The target is a putative transcriptional regulator from bacteria, possibly a single domain of it.

Target sequence: MTCTYDEMYLSDVQKNLGFFFQLLLHNMGLSPMESQNVFLDSIIPAQIENANPDFLCGKSGYELAMLALPHKDLSKVIEEAIQEPFYPQAEYWTGFVLAFCQWKNNIPFDRILKRYSLEHILQNYPLLHEADVTKIEQIIMEKVNEN

Starting binder sequence: SSLAEALRLAREHGIRIRLKNPDDVSPGPGVPYDPDRNEITWNPAQAPPARLLEVVRDVVRVLRR

Predicted starting complex, target first:
Amino acid sequence: MTCTYDEMYLSDVQKNLGFFFQLLLHNMGLSPMESQNVFLDSIIPAQIENANPDFLCGKSGYELAMLALPHKDLSKVIEEAIQEPFYPQAEYWTGFVLAFCQWKNNIPFDRILKRYSLEHILQNYPLLHEADVTKIEQIIMEKVNEN
Amino acid sequence: SSLAEALRLAREHGIRIRLKNPDDVSPGPGVPYDPDRNEITWNPAQAPPARLLEVVRDVVRVLRR
């Protein structure tokens, strides 16, 4: 089984989806289901799944958010986000984990999120955020592969 | 807001703006301008949005001459 793209891009995609979901979940206050739908309804999942370099490392997480929400002015929300001290938070970790899981297993994002929602990933933060990312990936994939 | 005005002004004058993630840090200025691409890159970790707006305004002044 081959990962979705070369591992050299993984940290960039993890950061981009981390900041993307942190902005949506934390700064905009969207629910996990709303945030999941914004992501899945955009062109972003397919572009990452097809290893488009512009979506792996050519756009930031905030640029991805603007692309996913083209009818909203995100300027104030982004300004608020950049003024916060950088510290990995549950919302950032959720995007970071989702990127890893998809890259490692080379399956569509919607296949993952249908069986293991963004909210479920987020709920694991208190117990799993200090564990190796492969631990949460194994938990997620056990559910995704369940009949 | 300063970011909203910067984006609006840049779009009005055909200036591209690249917005980096907040943890991205690179050598040099926090708001470099590339005249070959007509592109301003904003490094939020290195410069506030008010600085981005100042640079957009400076580029507009040069382009209108």

All structures and binding effects described here are computed, and none has been tested by experiment.

## Candidate 1: positions 2, 7 and 19

The binder takes three substitutions: Ser2 to Ala, Leu7 to Arg and Leu19 to Ile. In its first helix, Ser2 and Leu7 only graze the target's Glu79 and Ser75, respectively. Leu19, in its first strand, makes backbone hydrogen bonds to the target's Ser60 and Glu63 and packs against Tyr62, Glu63 and Ile78.

The candidate ranks better and becomes the baseline. Ala2 makes a backbone hydrogen bond to the target's Glu79, while Arg7 forms a salt bridge with Asp73 and a hydrogen bond to Ser75. Ile19 keeps the backbone bonds and shifts its packing to the target's Met66. Any of these could contribute.

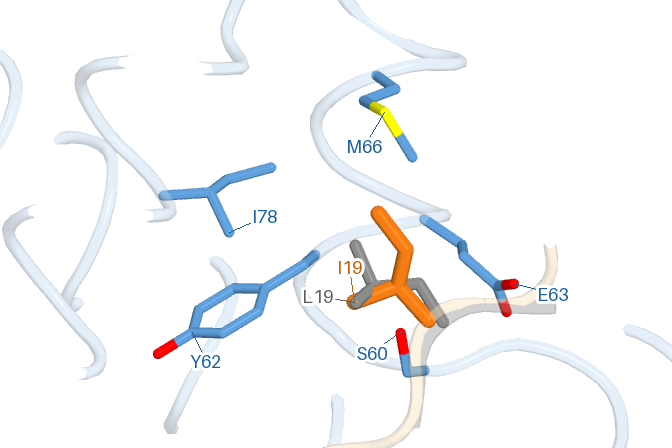
Binder Leu19 to Ile beside target Ser60, Tyr62, Glu63, Met66 and Ile78, with the old side chain gray, the new one orange and target residues blue. Dashes in these pictures mark polar contacts in a single prediction; only those that persist from model to model count as bonds in the text.

## Candidate 2: position 23

The substitution is Asp23 to Leu, in a binder loop. The aspartate lies against the target's Lys15 and Phe19 and forms a salt bridge with the lysine.

This is predicted to destabilize the complex severely, and no reliable binding arrangement emerges. Leucine could offer hydrophobic surface to the ring but cannot pair with lysine, which suggests that the charge matters here.

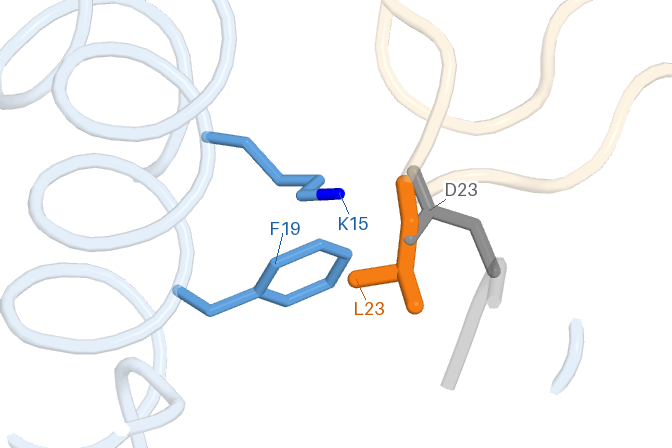
Binder Asp23 to Leu, with target Lys15 and Phe19.

## Candidate 3: position 24

Next along the binder loop comes Asp24 to Gly. The aspartate has no consistent contact with the target in this baseline.

The predicted effect is negative. Glycine makes no steady contact either, and the distant backbone bond from binder Ala2 to target Glu79 disappears. Local contacts do not explain the result, though glycine may make the loop too flexible.

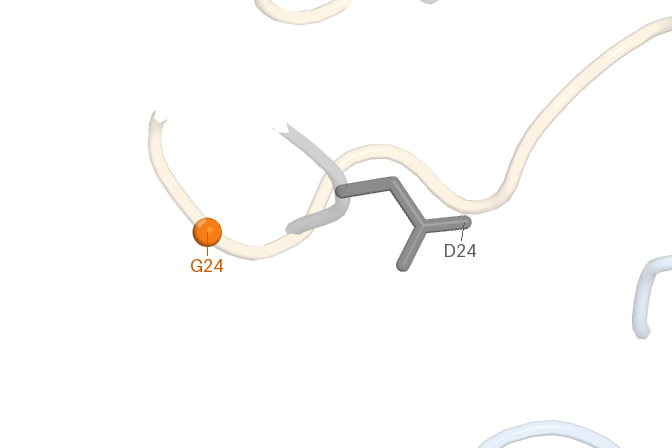
Binder Asp24 to Gly, with the old binder laid onto the new pose and no target residue close enough to draw.

## Candidate 4: position 19

The binder's strand takes Ile19 to Asn. Isoleucine rests against the target's Met66, and its backbone bonds to Ser60 and Glu63.

The candidate ranks far worse, and its placement on the target is uncertain. Asparagine could in principle make the same backbone bonds, so the likely problem is a polar amide in a hydrophobic spot, perhaps compounded by its weaker preference for strands.

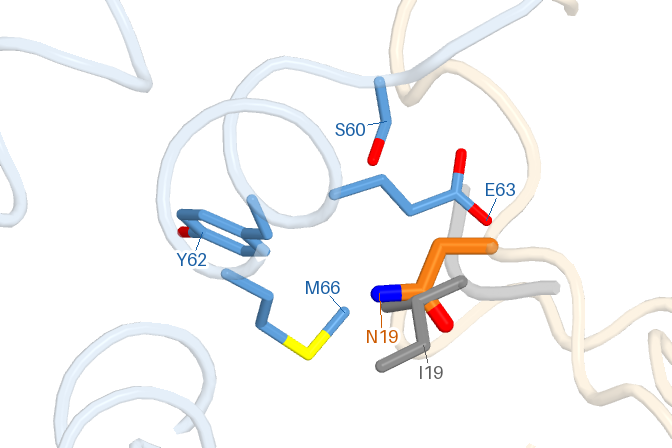
Binder Ile19 to Asn, laid onto the earlier pose, with target Ser60, Tyr62, Glu63 and Met66.

## Candidate 5: position 7

Arg7 to Ile replaces the binder side chain that pairs with the target's Asp73 and hydrogen-bonds to Ser75.

Predicted binding is essentially unchanged, so the baseline keeps arginine. Ile7 only brushes the target's Met66 and Ser75, and binder Ile19 moves its packing from Met66 to Glu63. The salt bridge appears dispensable, at least when a hydrophobic residue takes its place.

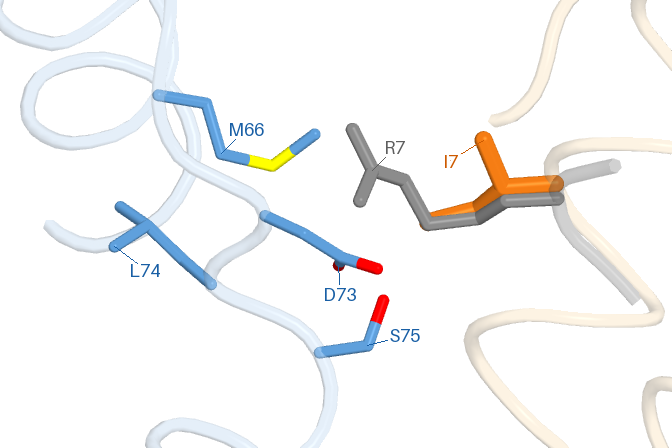
Binder Arg7 to Ile, with target Met66, Asp73, Leu74 and Ser75.

## Candidate 6: positions 19 and 44

This candidate combines Ile19 to Gly with Pro44 to Tyr. Binder Ile19 contacts the target's Ser60, Glu63 and Met66, while Pro44, in a loop, sits against the target's Ile82.

The pair is predicted to weaken binding sharply, leaving no dependable model of the complex. Glycine removes the strand's hydrophobic side chain, and tyrosine replaces a compact, rigid residue with a bulky one. Either could be responsible.

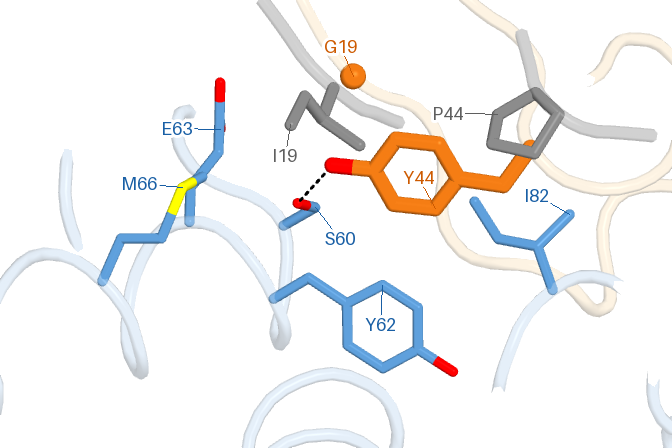
Binder Pro44 to Tyr and Ile19 to Gly, with target Ser60, Tyr62, Glu63, Met66 and Ile82.

## Candidate 7: position 21

The substitution is Asn21 to Leu, in the loop after the binder's first strand. Asparagine hydrogen-bonds to the target's Asn16 and the backbone of Gly61, and nestles against Phe19 and Ser60.

The predicted effect is strongly negative, and the binder cannot be placed with confidence. Leucine is similar in size, but its side chain cannot make hydrogen bonds. This site probably needs the amide to satisfy the target's polar groups.

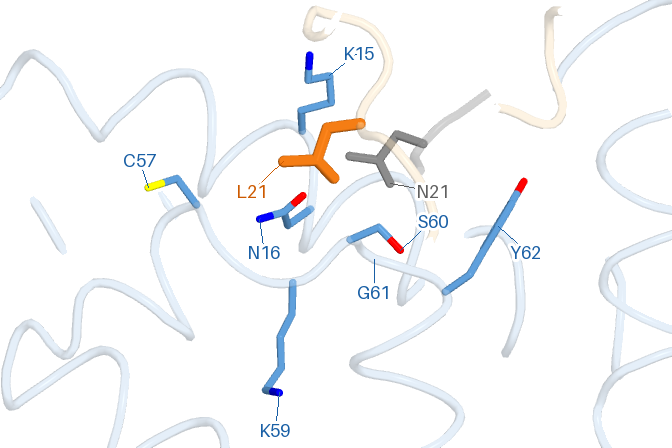
Binder Asn21 to Leu, laid onto the earlier pose, with target residues including Asn16, Ser60 and Gly61.

## Candidate 8: positions 17 and 18

Ile17 to Ala and Arg18 to Gln both fall in the binder's first strand. Ile17 only skims the target's Glu63, whereas Arg18 lies along it, forms a salt bridge with it and hydrogen-bonds to the target's Gly58 backbone.

Together they rank far worse. Both new residues make only marginal contact with Glu63, and binder Ala2 loses its bond to target Glu79. Losing arginine's charge and reach is a plausible cause, but the smaller alanine may also loosen the binder's fold.

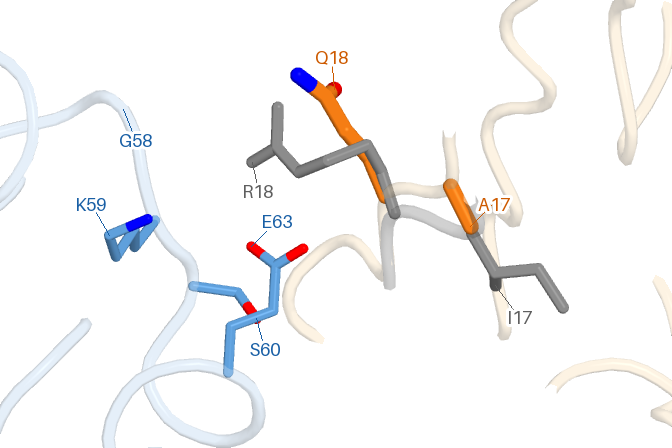
Binder Arg18 to Gln and Ile17 to Ala, with target Gly58, Lys59, Ser60 and Glu63.

## Candidate 9: position 20

Lys20 to Leu changes a binder loop residue that makes only glancing contact with the target's Ser60 and Tyr62.

The substitution is predicted to strengthen binding and joins the baseline. Leucine touches the same residues just as lightly, but neighboring Ile19 now also packs against the target's Tyr62. The benefit may therefore be indirect, through a better seating of the strand.

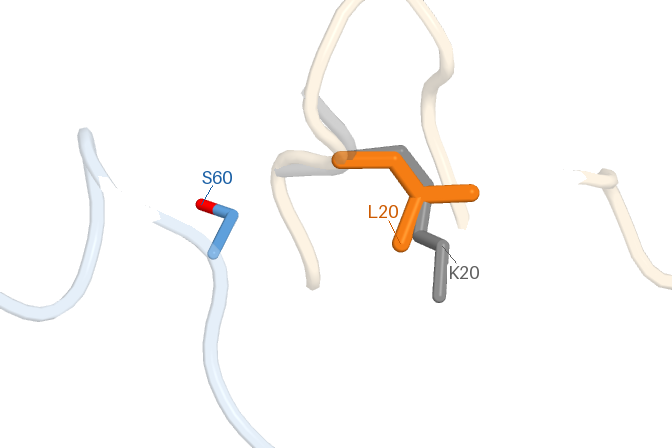
Binder Lys20 to Leu, with target Ser60.

## Candidate 10: position 42

In the binder's second strand, the substitution is Trp42 to Tyr. The tryptophan leans against the target's Ile82.

A large destabilization of the complex is predicted, with no trustworthy docking arrangement. Tyrosine is aromatic too, but its smaller ring may cover Ile82 less well or give less support to the binder's own core.

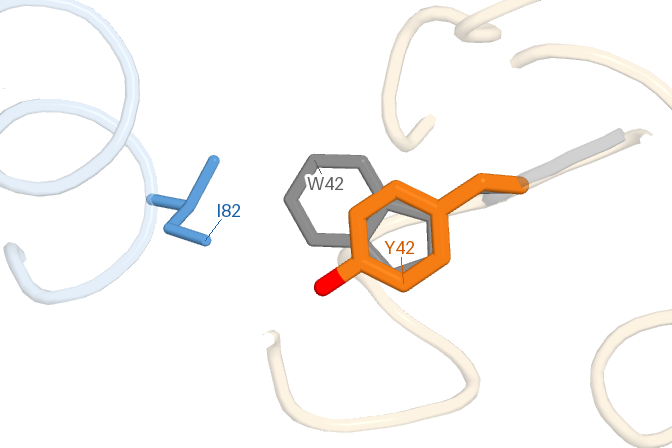
Binder Trp42 to Tyr, laid onto the earlier pose, with target Ile82.

## Candidate 11: positions 21 and 46

Asn21 to Arg comes with Gln46 to Glu, both in binder loops. Asn21 bonds to the target's Asn16 and Gly61 beside Phe19 and Ser60, while Gln46 has no lasting target contact.

The candidate ranks far below the baseline, and the binder's position is unresolved. A long, charged arginine probably fits poorly where the short amide sat, although an effect of Glu46 cannot be excluded.

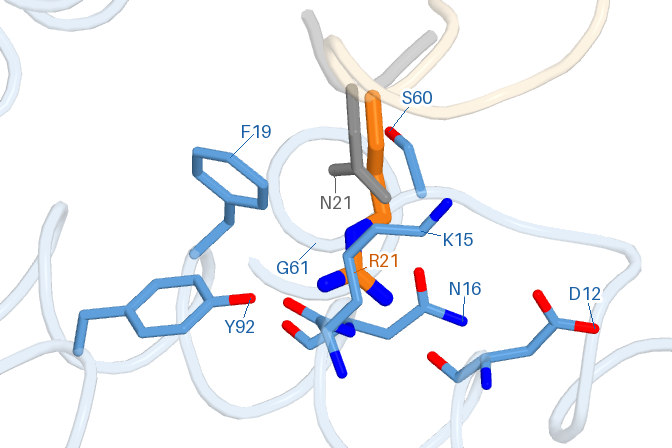
Binder Asn21 to Arg, laid onto the earlier pose, with target residues including Lys15, Asn16, Phe19 and Gly61.

## Candidate 12: position 7

The binder's first helix takes Arg7 to Asn, at the residue that reaches the target's Asp73 and Ser75.

This is predicted to weaken binding. Asn7 keeps the hydrogen bond to Ser75 but not the salt bridge, and binder Ile19 loses its packing against target Met66. Isoleucine at position 7 gave up those same contacts without penalty, so they are an incomplete explanation. Asparagine may suit the helix less well, or offer too little nonpolar surface.

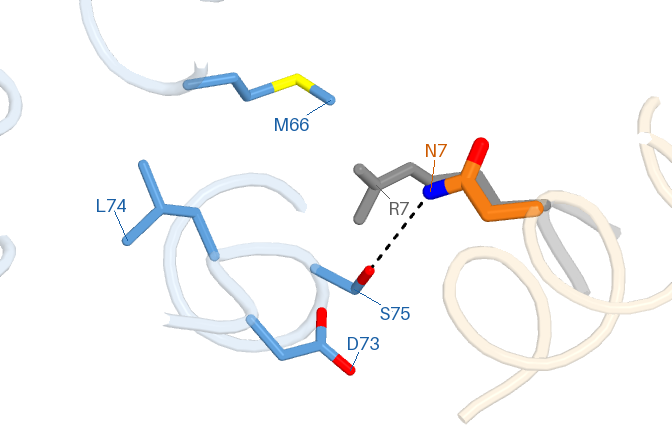
Binder Arg7 to Asn, with target Met66, Asp73, Leu74 and Ser75.

## Candidate 13: positions 26 and 62

Ser26 to Ile lies in a binder loop, and Val62 to Glu in the binder's second helix. Neither original residue steadily touches the target.

The candidate ranks about level with the baseline and is not carried forward. The new side chains make no steady contact either, consistent with tolerant positions outside the interface.

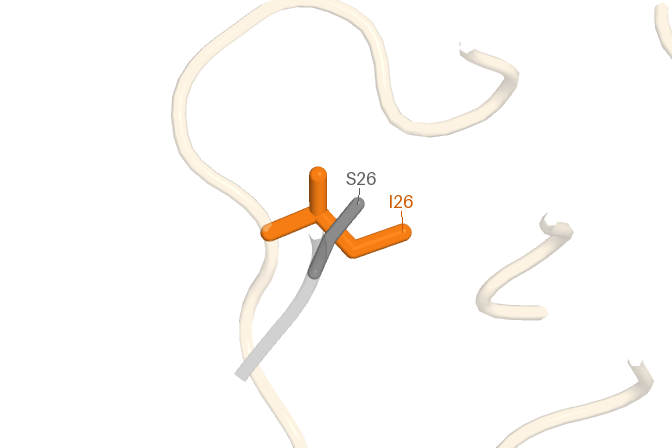
Binder Ser26 to Ile, with no target residue close enough to draw.

## Candidate 14: positions 7, 18 and 21

The binder substitutions are Arg7 to Ile, Arg18 to Glu and Asn21 to Asp. On the target, Arg7 engages Asp73 and Ser75, Arg18 engages Gly58 and Glu63, and Asn21 bonds to Asn16 and Gly61.

The predicted effect is heavily negative, and no convincing complex forms in the model. Ile7 alone was neutral on an earlier baseline, so suspicion falls on the other two. Glu18 would face the like charge of target Glu63, and Asp21 lacks asparagine's side-chain hydrogen-bond donor.

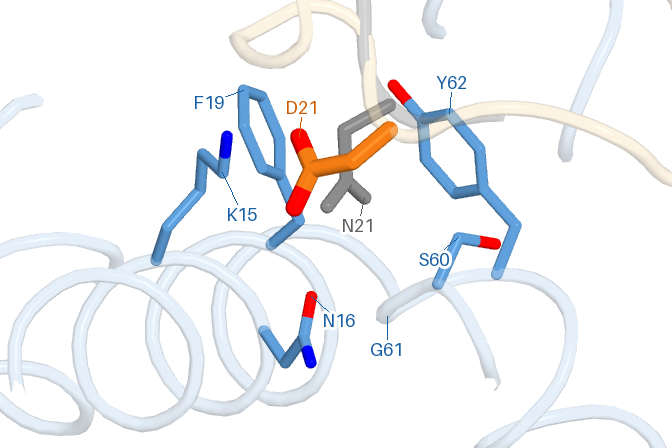
Binder Asn21 to Asp, laid onto the earlier pose, with target residues including Asn16, Phe19, Ser60 and Gly61.

## Candidate 15: positions 18, 23 and 24

Here the binder takes Arg18 to Lys, Asp23 to Pro and Asp24 to Met. Arg18 contacts the target's Gly58 and Glu63. In the current baseline both aspartates form salt bridges with the target's Lys15, and Asp23 also touches Phe19.

The combination is predicted to destabilize the complex greatly, and its geometry is left in doubt. Lysine preserves the charge at position 18, but the loop loses both acidic partners for Lys15 and gains a proline that may distort it. The individual effects cannot be separated.

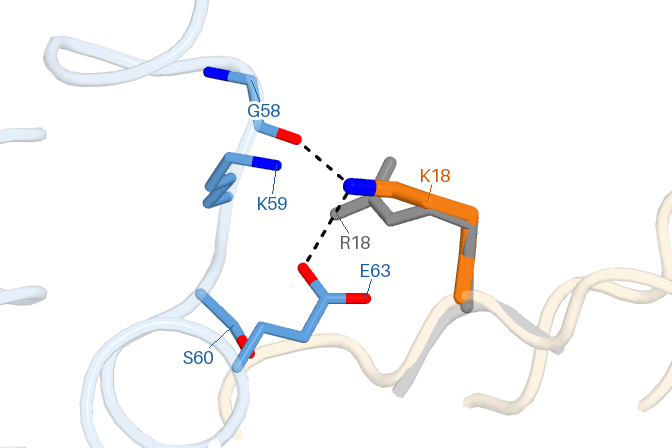
Binder Arg18 to Lys, with target Gly58, Lys59, Ser60 and Glu63.

## Candidate 16: positions 58 and 62

Asp58 to Glu and Val62 to Glu both sit in the binder's second helix, where neither old residue has a persistent target contact.

The pair ranks better and becomes the baseline. Neither glutamate steadily touches the target, so contacts do not account for the gain. Glutamate favors helices more than aspartate or valine does, which may steady the binder. Glu62 brought no gain alongside Ile26, but neither substitution is tested alone.

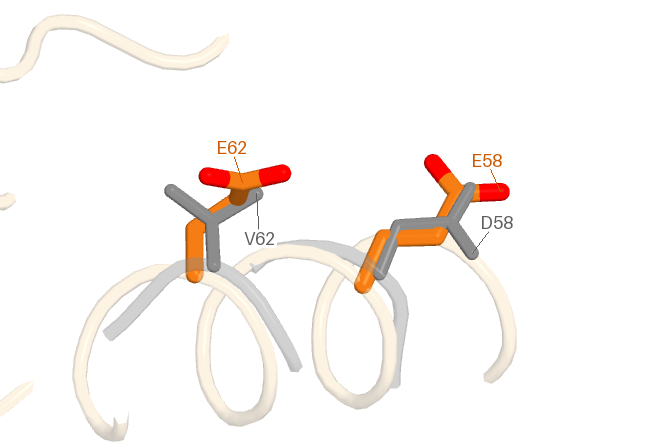
Binder Asp58 to Glu and Val62 to Glu, with no target residue close enough to draw.

## Candidate 17: positions 20, 21 and 22

Leu20 to Ile, Asn21 to Glu and Pro22 to Tyr alter consecutive binder loop residues. Leu20 lightly touches the target's Ser60 and Tyr62, Asn21 bonds to Asn16 and Gly61, and Pro22 rests against Phe19 and Tyr62.

Predicted binding weakens drastically, with no reliable placement of the binder. Losing the amide fits the other results at position 21, though losing proline's rigidity and close fit, or branching at position 20, could also contribute.

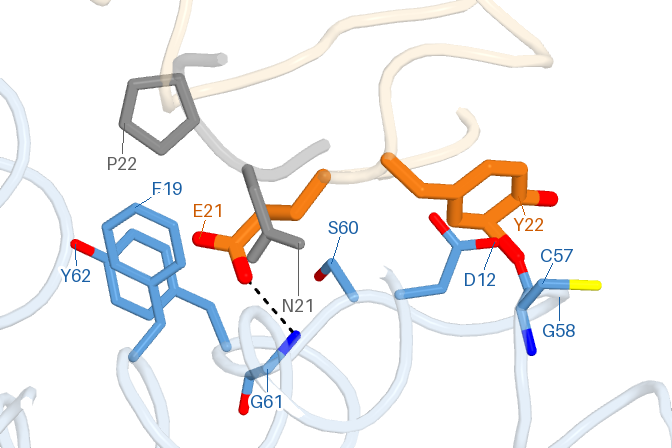
Binder Asn21 to Glu and Pro22 to Tyr, with target residues including Phe19, Ser60, Gly61 and Tyr62.

## What the predictions favor

The best design is candidate 16, which ranks far better than the start and has a confidently predicted interface. It carries Ser2 to Ala, Leu7 to Arg, Leu19 to Ile, Lys20 to Leu, Asp58 to Glu and Val62 to Glu.

Final binder sequence: SALAEARRLAREHGIRIRILNPDDVSPGPGVPYDPDRNEITWNPAQAPPARLLEVVREVVRELRR

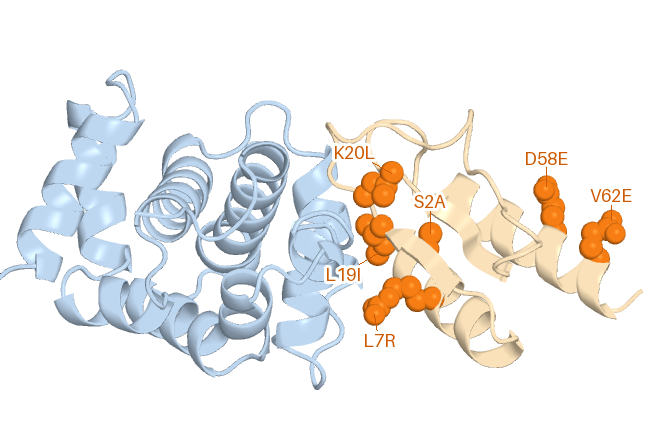
The whole final complex, with the target pale blue, the binder pale orange and side chains that differ from the start as orange spheres.

The predictions favor a binder anchored by its first strand and the following loop. Position 19 suits a hydrophobic side chain against the target's Tyr62 and Met66, with backbone bonds to Ser60 and Glu63. Position 21 favors asparagine, bridging the target's Asn16 and Gly61, and position 23 an acid facing Lys15, supported by Asp24. Leucine is preferred to lysine at position 20. Arg18, paired with the target's Glu63, and Pro22, against its Phe19 and Tyr62, look worth keeping, though both were changed only in combinations.

Elsewhere, the models place binder Trp42 and Pro44 against the target's Ile82, with Ser1, Leu3 and Pro49 around its Glu79. Position 7 accepts arginine or isoleucine, and the glutamate pair in the second helix seems to help indirectly. The predictions argue against asparagine at 7 or 19, glycine at 24, tyrosine at 42, and trading the polar side chain at 21 or 23 for a hydrophobic one.